Interviewer: What chemical problem does this site on the flavodoxin-like domain-containing protein from Lactobacillaceae pose?

Designer: Its loops mix arginines and acidic residues with methionine, tryptophan and exposed backbone. A binder has to cover greasy patches while accommodating the polar groups beside them. All structures and effects here are predicted, and none is measured.

Interviewer: The target sequence is MAKVLIATYSRSGRTQGVAEELAQLIDADMYKIEVAPDTFDRDMYKTDEIATEQIKNNQYPKLVSEIPNVDQYDLILVGSPVWRGAPATPVHTFLEQIQNFPGKVASFYTDAGMADGYEDTFKEWAGKLNVLPAHEGSNDLAAWIKRLN

The starting design, a 68-residue minibinder, is FNPGDTPAEKRKKIRDFGMEQLKPATDAAKAAIRAAKARGIITPKQAKEAMEELKYIVTIMQLGIENI

Here is the predicted structure of the unmutated complex.
Amino acid sequence: MAKVLIATYSRSGRTQGVAEELAQLIDADMYKIEVAPDTFDRDMYKTDEIATEQIKNNQYPKLVSEIPNVDQYDLILVGSPVWRGAPATPVHTFLEQIQNFPGKVASFYTDAGMADGYEDTFKEWAGKLNVLPAHEGSNDLAAWIKRLN
Amino acid sequence: FNPGDTPAEKRKKIRDFGMEQLKPATDAAKAAIRAAKARGIITPKQAKEAMEELKYIVTIMQLGIENI
Repeated sequence: MAKVLIATYSRSGRTQGVAEELAQLIDADMYKIEVAPDTFDRDMYKTDEIATEQIKNNQYPKLVSEIPNVDQYDLILVGSPVWRGAPATPVHTFLEQIQNFPGKVASFYTDAGMADGYEDTFKEWAGKLNVLPAHEGSNDLAAWIKRLN
Repeated sequence: FNPGDTPAEKRKKIRDFGMEQLKPATDAAKAAIRAAKARGIITPKQAKEAMEELKYIVTIMQLGIENI
């Protein structure tokens, strides 16, 4: 039986809600990808500018939550909202820190109809990780999980 | 809303409704850009630029709804 980690970045809880639905379908450990409270702004324009600058400068935010030892897992599901067709920038830091993980990763994401490019960008940020097909939203999660096996 | 919803539950319902409304609006905007390109009203380069601007606009609206 595969051991699964669900690692999720969520600003408002929307993506975390999908992670919780996944945890009802599979036995998995949960990890919240978290950054310092002042990393982003309450102002949506400033948050977009901050994330854009992080990508431009290749300087992604540090995580404040210690990543569990990933050697115990066979599959990591990585949850994110979609920001400008990409994962939220804390996901990049998470992926960088697990580059030696020999198992499989797959992303799930929440968006508002404009996720064009997300899967390509996630694969780019994942580097050498073994990336499986991603999943949009909260529908048909069980079917997705079956396809990952 | 349901009777007995906490303020946090009410805000979540408003956020969820906003996202539900934003999604079809985004789809309509994408369809409009594609139709304008197909009709020759805009060039392929202009359509690509419009799609990139839509990514920005949708992200801003998404982040704004999430702040509720």

Is a mutant with Met19Ile, Thr26Ser, Asp27Tyr and Ala28Lys, all in helix 1, a better binder?

Designer: Yes, it is predicted to be better, and becomes the best design so far. Ile19 still rests against target Arg14. Ser26 keeps the hydrogen bond to target Ala112's backbone, Tyr27 lies against target Gly113, which the aspartate only grazed, and Lys28 makes no lasting contact. Binder Glu66 also gains a salt bridge to target Arg14. No single replacement can take the credit.

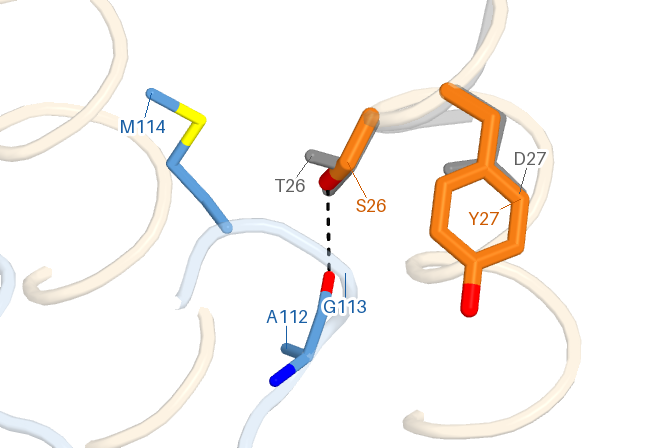
Thr26Ser and Asp27Tyr near target Ala112, Gly113 and Met114, with old side chains gray, new ones orange and target residues blue. Each close-up shows one of several predicted models, with close polar atoms joined by dashes; the text counts only contacts that most of the models share.

Interviewer: Do Arg15Phe in helix 1 and Glu66Arg in helix 2 favour binding or disfavour it?

Designer: They strongly disfavour it in the prediction. Position 15 hardly reaches the target either way. Arg66 gives up the salt bridge to target Arg14 and sits near target Arg11 and Arg42, so repulsion is a likely cause.

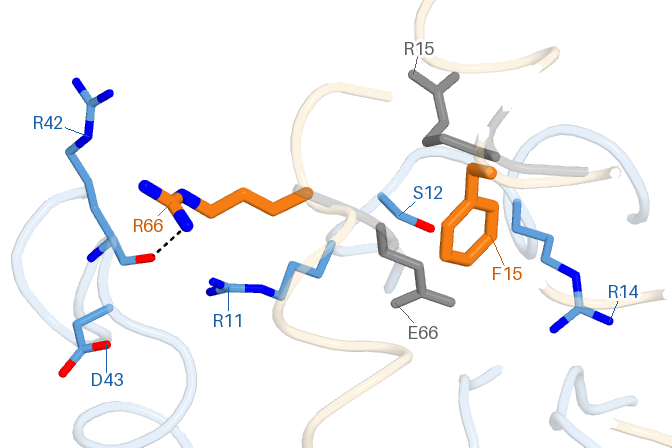
Glu66Arg and Arg15Phe, with target Arg11, Arg14 and Arg42.

Interviewer: Is binding better after Ile14Leu, Ile19Met, Tyr56Arg and Gly64Leu?

Designer: No, it is predicted to be worse. Position 14 stays off the interface, while Met19 and Leu64 add contacts with target Ala112 and Met44, respectively. Tyr56 in helix 2 lay against target Asp48 and Arg84; arginine loses the former and brings like charge to the latter. That may outweigh the gains.

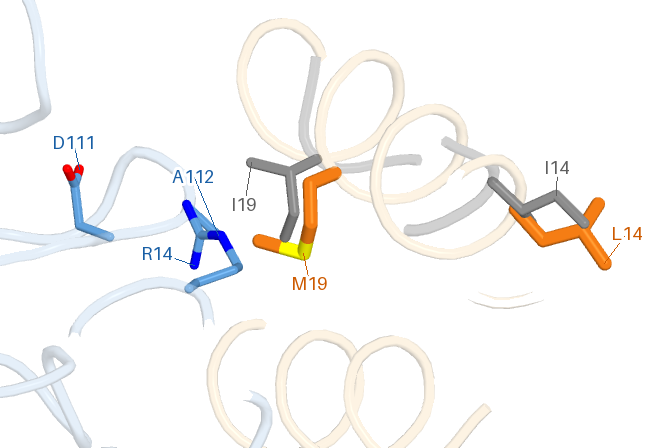
Ile19Met and Ile14Leu, with target Arg14, Asp111 and Ala112.

Interviewer: Explain what Lys55Gly in helix 2 does to binding.

Designer: It impairs predicted binding. The lysine stretches across target Arg84, Gly85 and Met114 and hydrogen-bonds to target Asp116's backbone. Glycine loses nearly all of that, and may also loosen the helix.

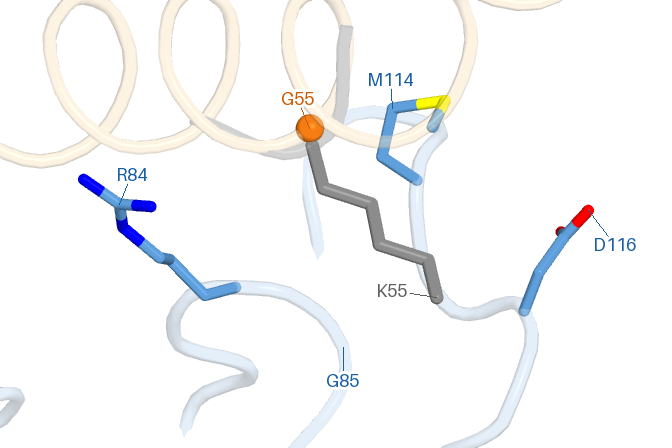
Lys55Gly, with target Arg84, Gly85, Met114 and Asp116.

Interviewer: Would you keep or drop Pro24Lys in helix 1?

Designer: Keep it; predicted binding improves, making this the best design so far. Neither residue holds a contact with the target, but neighbouring binder Lys23 gains a salt bridge to target Asp111. Removing proline may let the helix form more regularly.

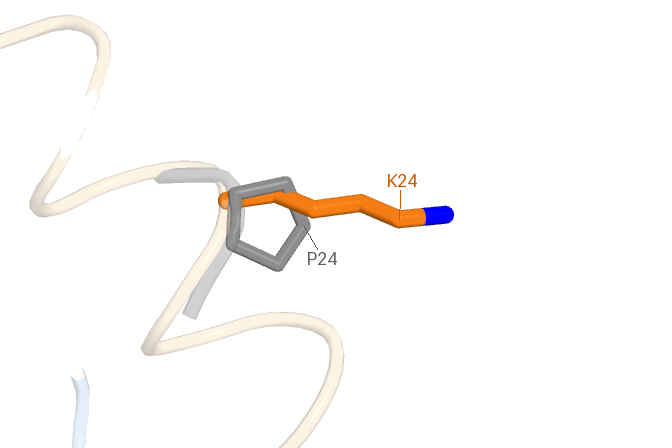
Pro24Lys, with no target residue near enough to draw.

Interviewer: Does the mutant with Lys30Arg and Glu66Arg bind better than that one?

Designer: No, it is expected to bind far more poorly. Arg30 in helix 1 preserves the lysine's contacts with target Gly113, Met114 and Asp116. Arg66 finds a hydrogen bond to target Thr110 but turns attraction to target Arg14 into repulsion, making it the likelier culprit.

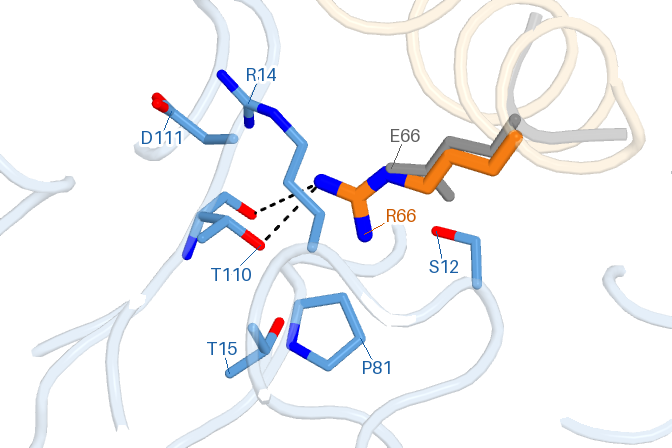
Glu66Arg, with target Ser12, Arg14 and Thr110.

Interviewer: Do Gly64His and Asn67Glu, at the end of helix 2, help or hinder?

Designer: They help in the model, and this becomes the best design so far. His64 settles against target Met44, which glycine scarcely reached. Glu67 trades hydrogen bonds with target Arg42 for a salt bridge to target Arg11, and also touches that methionine. Added cover and complementary charge could both contribute.

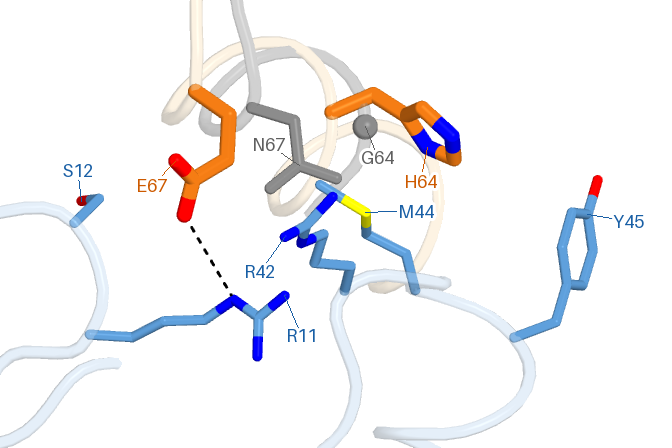
Asn67Glu and Gly64His, with target Arg11, Arg42 and Met44.

Interviewer: Is binding better after Glu66Tyr, or not?

Designer: It is predicted to be much worse. Tyrosine touches target Ser12 and Arg14 but cannot form the salt bridge. Even a neutral replacement is costly, suggesting that the negative charge itself matters.

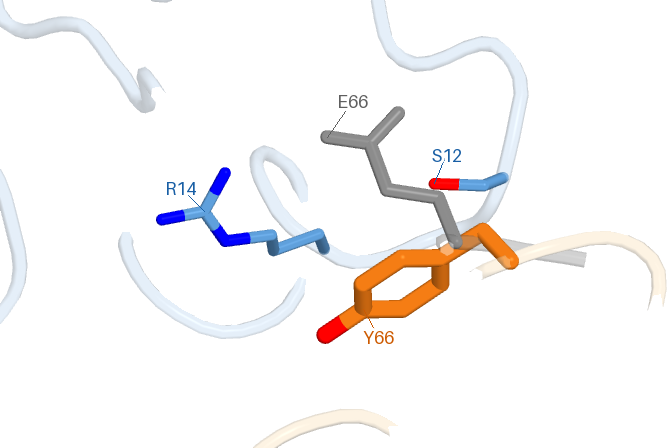
Glu66Tyr, with target Ser12 and Arg14.

Interviewer: What do Lys30Ile, Lys55Arg, Gln62Leu and Leu63Tyr do together?

Designer: They severely impair modelled binding. Arg55 gains a salt bridge to target Asp116, but Ile30 loses its own, along with the hydrogen bond to target Gly113. In helix 2, Leu62 cannot reproduce glutamine's bonds to the backbone of target Val82 and Ala112, and Tyr63 leaves target Trp83. The lost polar pairings plausibly account for much of the damage.

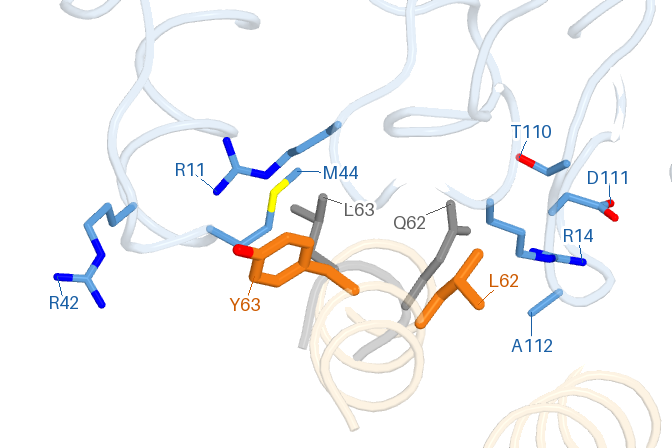
Gln62Leu and Leu63Tyr, with target Arg11, Met44, Asp111 and Ala112.

Interviewer: Would you keep Leu63Lys or drop it?

Designer: Drop it; predicted binding suffers badly. Lysine touches target Met44 and Trp83 just as leucine does, but probably pays for placing a charge against those nonpolar side chains. Binder Gln62 also shifts a hydrogen bond from target Val82 to Thr110.

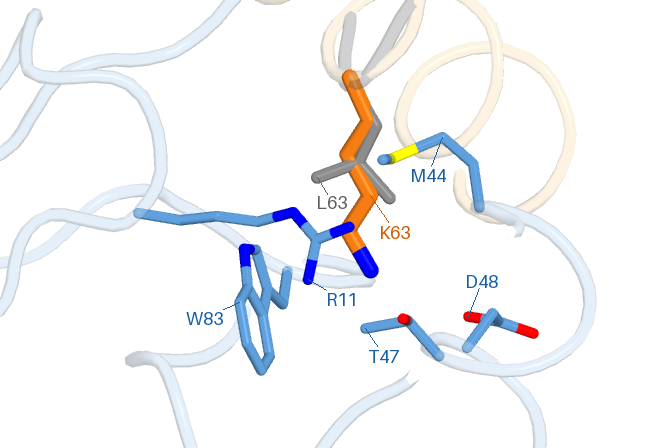
Leu63Lys, with target Arg11, Met44 and Trp83.

Interviewer: Is the Glu67Arg mutant a better binder than the best design so far?

Designer: No, a poorer one in the prediction. Arginine still touches target Met44 and bonds to target Arg42's backbone, but loses the salt bridge to target Arg11. Its positive charge seems ill suited to these arginine neighbours.

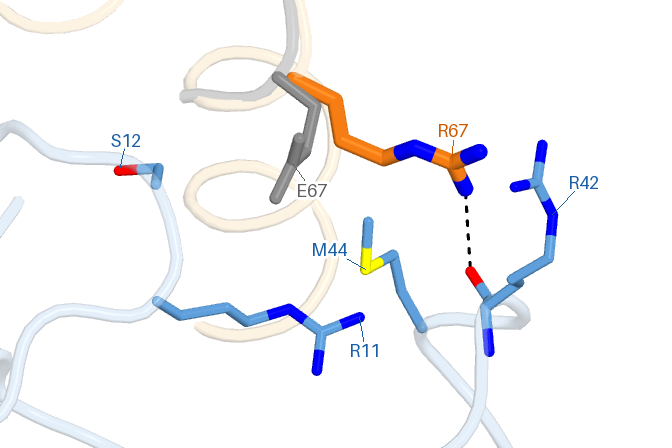
Glu67Arg, with target Arg11, Arg42 and Met44.

Interviewer: Does Lys23Arg in helix 1 favour binding or disfavour it?

Designer: Neither, the prediction suggests, so lysine stays. Both residues touch target Ala112 and pair with target Glu136 while lying near target Arg14. Arginine also bridges to target Asp111, without evident benefit.

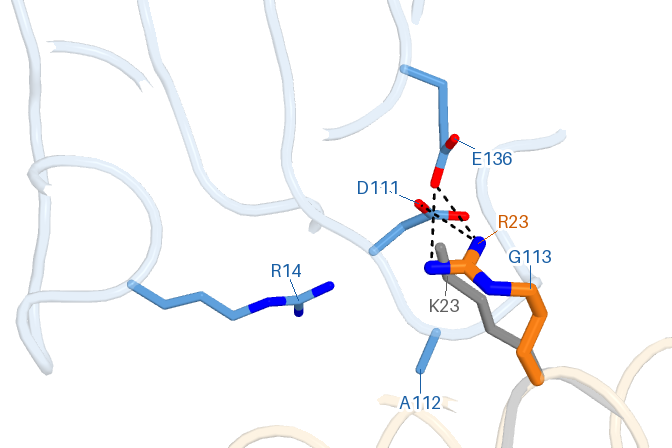
Lys23Arg, with target Arg14, Asp111, Ala112 and Glu136.

Interviewer: Does binding improve with Leu54Glu in helix 2?

Designer: No, computed binding is far worse. Both side chains meet target Met114, but leucine offers it a hydrocarbon surface. Glutamate probably has to shed water there with no charged partner in return.

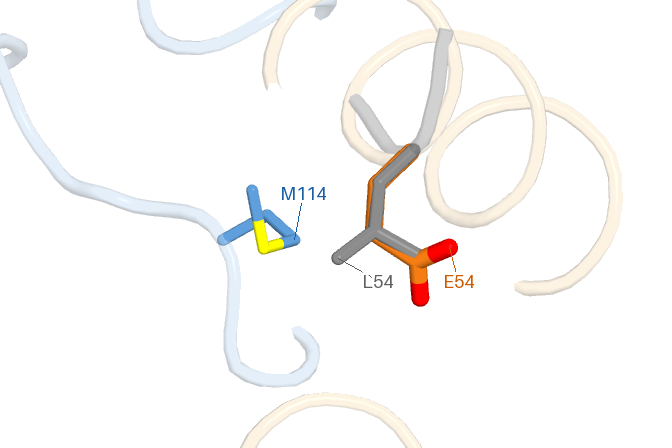
Leu54Glu, with target Met114.

Interviewer: Explain the effect of Lys23Pro with Gln62Asn.

Designer: Predicted binding is greatly impaired, and the binder cannot be placed reliably enough to describe new contacts. Proline could disrupt helix 1 and removes the charge that paired with target Glu136. Asparagine may be too short for glutamine's backbone bonds. Either or both could be responsible.

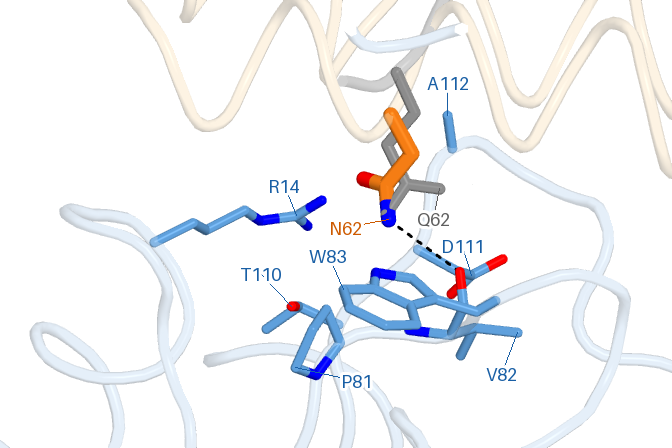
Gln62Asn, with target Val82, Asp111 and Ala112.

Interviewer: Keep or drop the mutant with Ile19Ser and Met51Arg?

Designer: Drop it; expected binding falls sharply. Ser19 still meets target Arg14, and position 51 in helix 2 only brushes target Met114 before and after. Binder Arg34 loses a salt bridge to target Asp116, but the contacts hardly explain so large a fall.

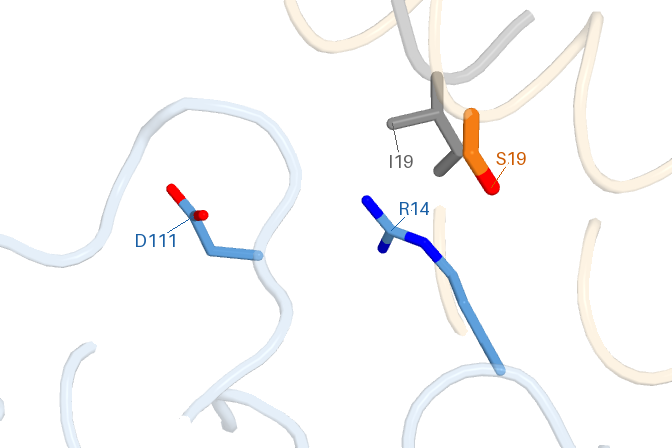
Ile19Ser, with target Arg14 and Asp111.

Interviewer: Do Thr59Asp and Glu67Arg, both in helix 2, make a better binder?

Designer: No, a much poorer one in the model. Asp59 retains threonine's contact with target Trp83 and its bond to target Arg84's backbone, but brings negative charge near target Asp48. Arg67 faces target Arg11 and Arg42. Glu67Arg alone costs less, so the aspartate probably adds a penalty.

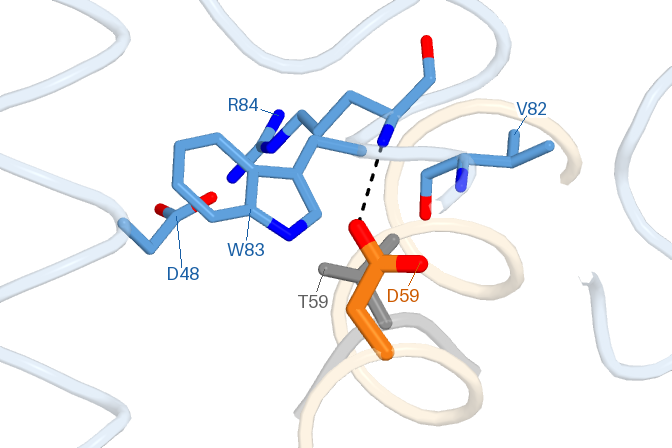
Thr59Asp, with target Asp48, Trp83 and Arg84.

Interviewer: Do Leu22Asn, Leu63His, His64Phe and Glu66Met favour binding?

Designer: They heavily disfavour predicted binding. Asn22 in helix 1 exchanges nonpolar contact with target Ala112 for a bond to its backbone. His63 and Phe64 keep their predecessors' partners. Met66 loses the salt bridge to target Arg14, which fits the other results at that position, though it may not act alone.

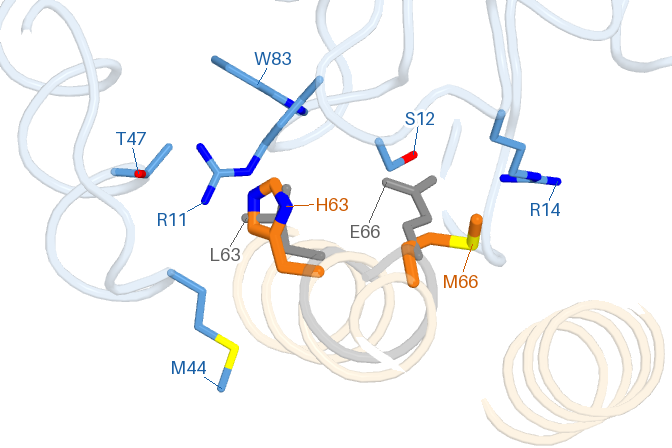
Leu63His and Glu66Met, with target Arg14, Met44 and Trp83.

Interviewer: Is binding better after Met51His and Leu63Asn?

Designer: It is about unchanged in the prediction, so neither is carried forward. His51 makes fuller contact with target Met114 and reaches target Asp116. Asn63 leaves target Trp83 but hydrogen-bonds to target Arg11. Gains and losses may cancel; in this pairing, at least, position 63 tolerates a small, neutral polar residue.

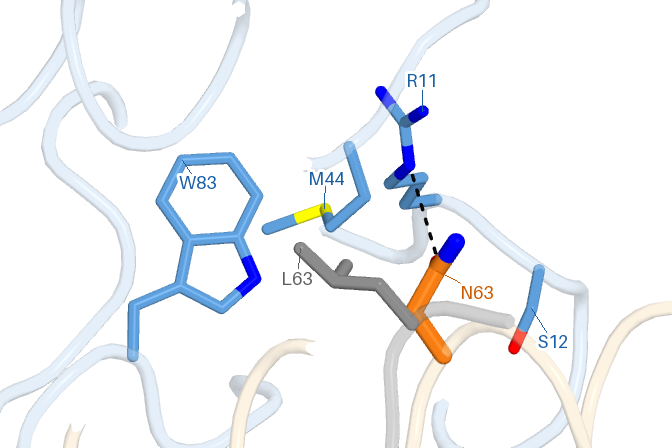
Leu63Asn, with target Arg11, Met44 and Trp83.

Interviewer: What do Tyr27Arg and His64Gly do to binding?

Designer: They impair it, by prediction. Arg27 gives up tyrosine's contact with target Gly113, and Gly64 leaves little against target Met44. Losing both rings probably uncovers useful surface, though their shares cannot be separated.

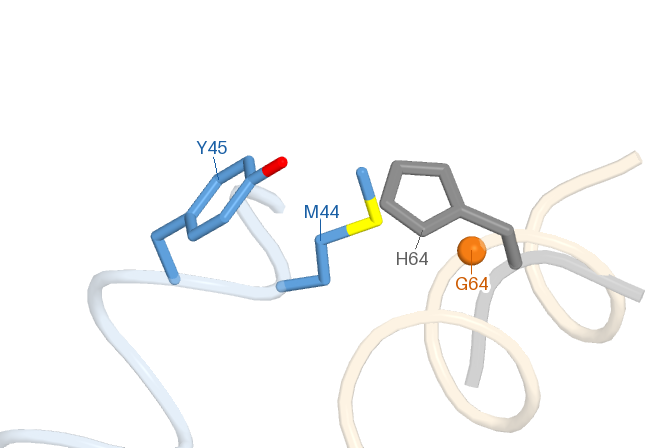
His64Gly, with target Met44 and Tyr45.

Interviewer: Which design is best overall?

Designer: The one carrying Met19Ile, Pro24Lys, Thr26Ser, Asp27Tyr, Ala28Lys, Gly64His and Asn67Glu. It is predicted to bind far better than the start, with a confidently modelled interface.

Its sequence is FNPGDTPAEKRKKIRDFGIEQLKKASYKAKAAIRAAKARGIITPKQAKEAMEELKYIVTIMQLHIEEI

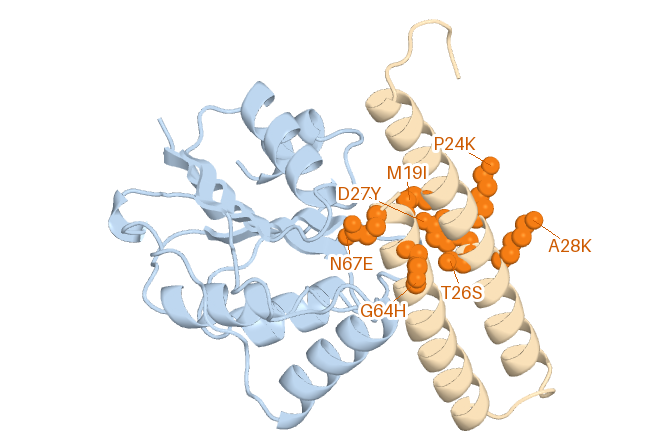
The final complex, with the target pale blue, the binder pale orange and side chains that differ from the start as orange spheres.

Interviewer: What does this target want from a binder?

Designer: The predictions favour acids at binder positions 66 and 67, facing target Arg14 and Arg11, with 66 especially sensitive. Around target Met114 they favour nonpolar Leu54 and a long side chain at 55. Lysine or arginine serves at 23, opposite target Glu136.

With less certainty, since these change only in groups, they support a positive residue at 30 near target Asp116, Ser26 and Gln62 bonding to exposed backbone, neutral Thr59 beside target Trp83, and rings at 27, 56 and 64.

They weigh against positive charge at 63, 66 or 67, an acid at 54 and probably 59, glycine at 55, and proline within this stretch of helix 1.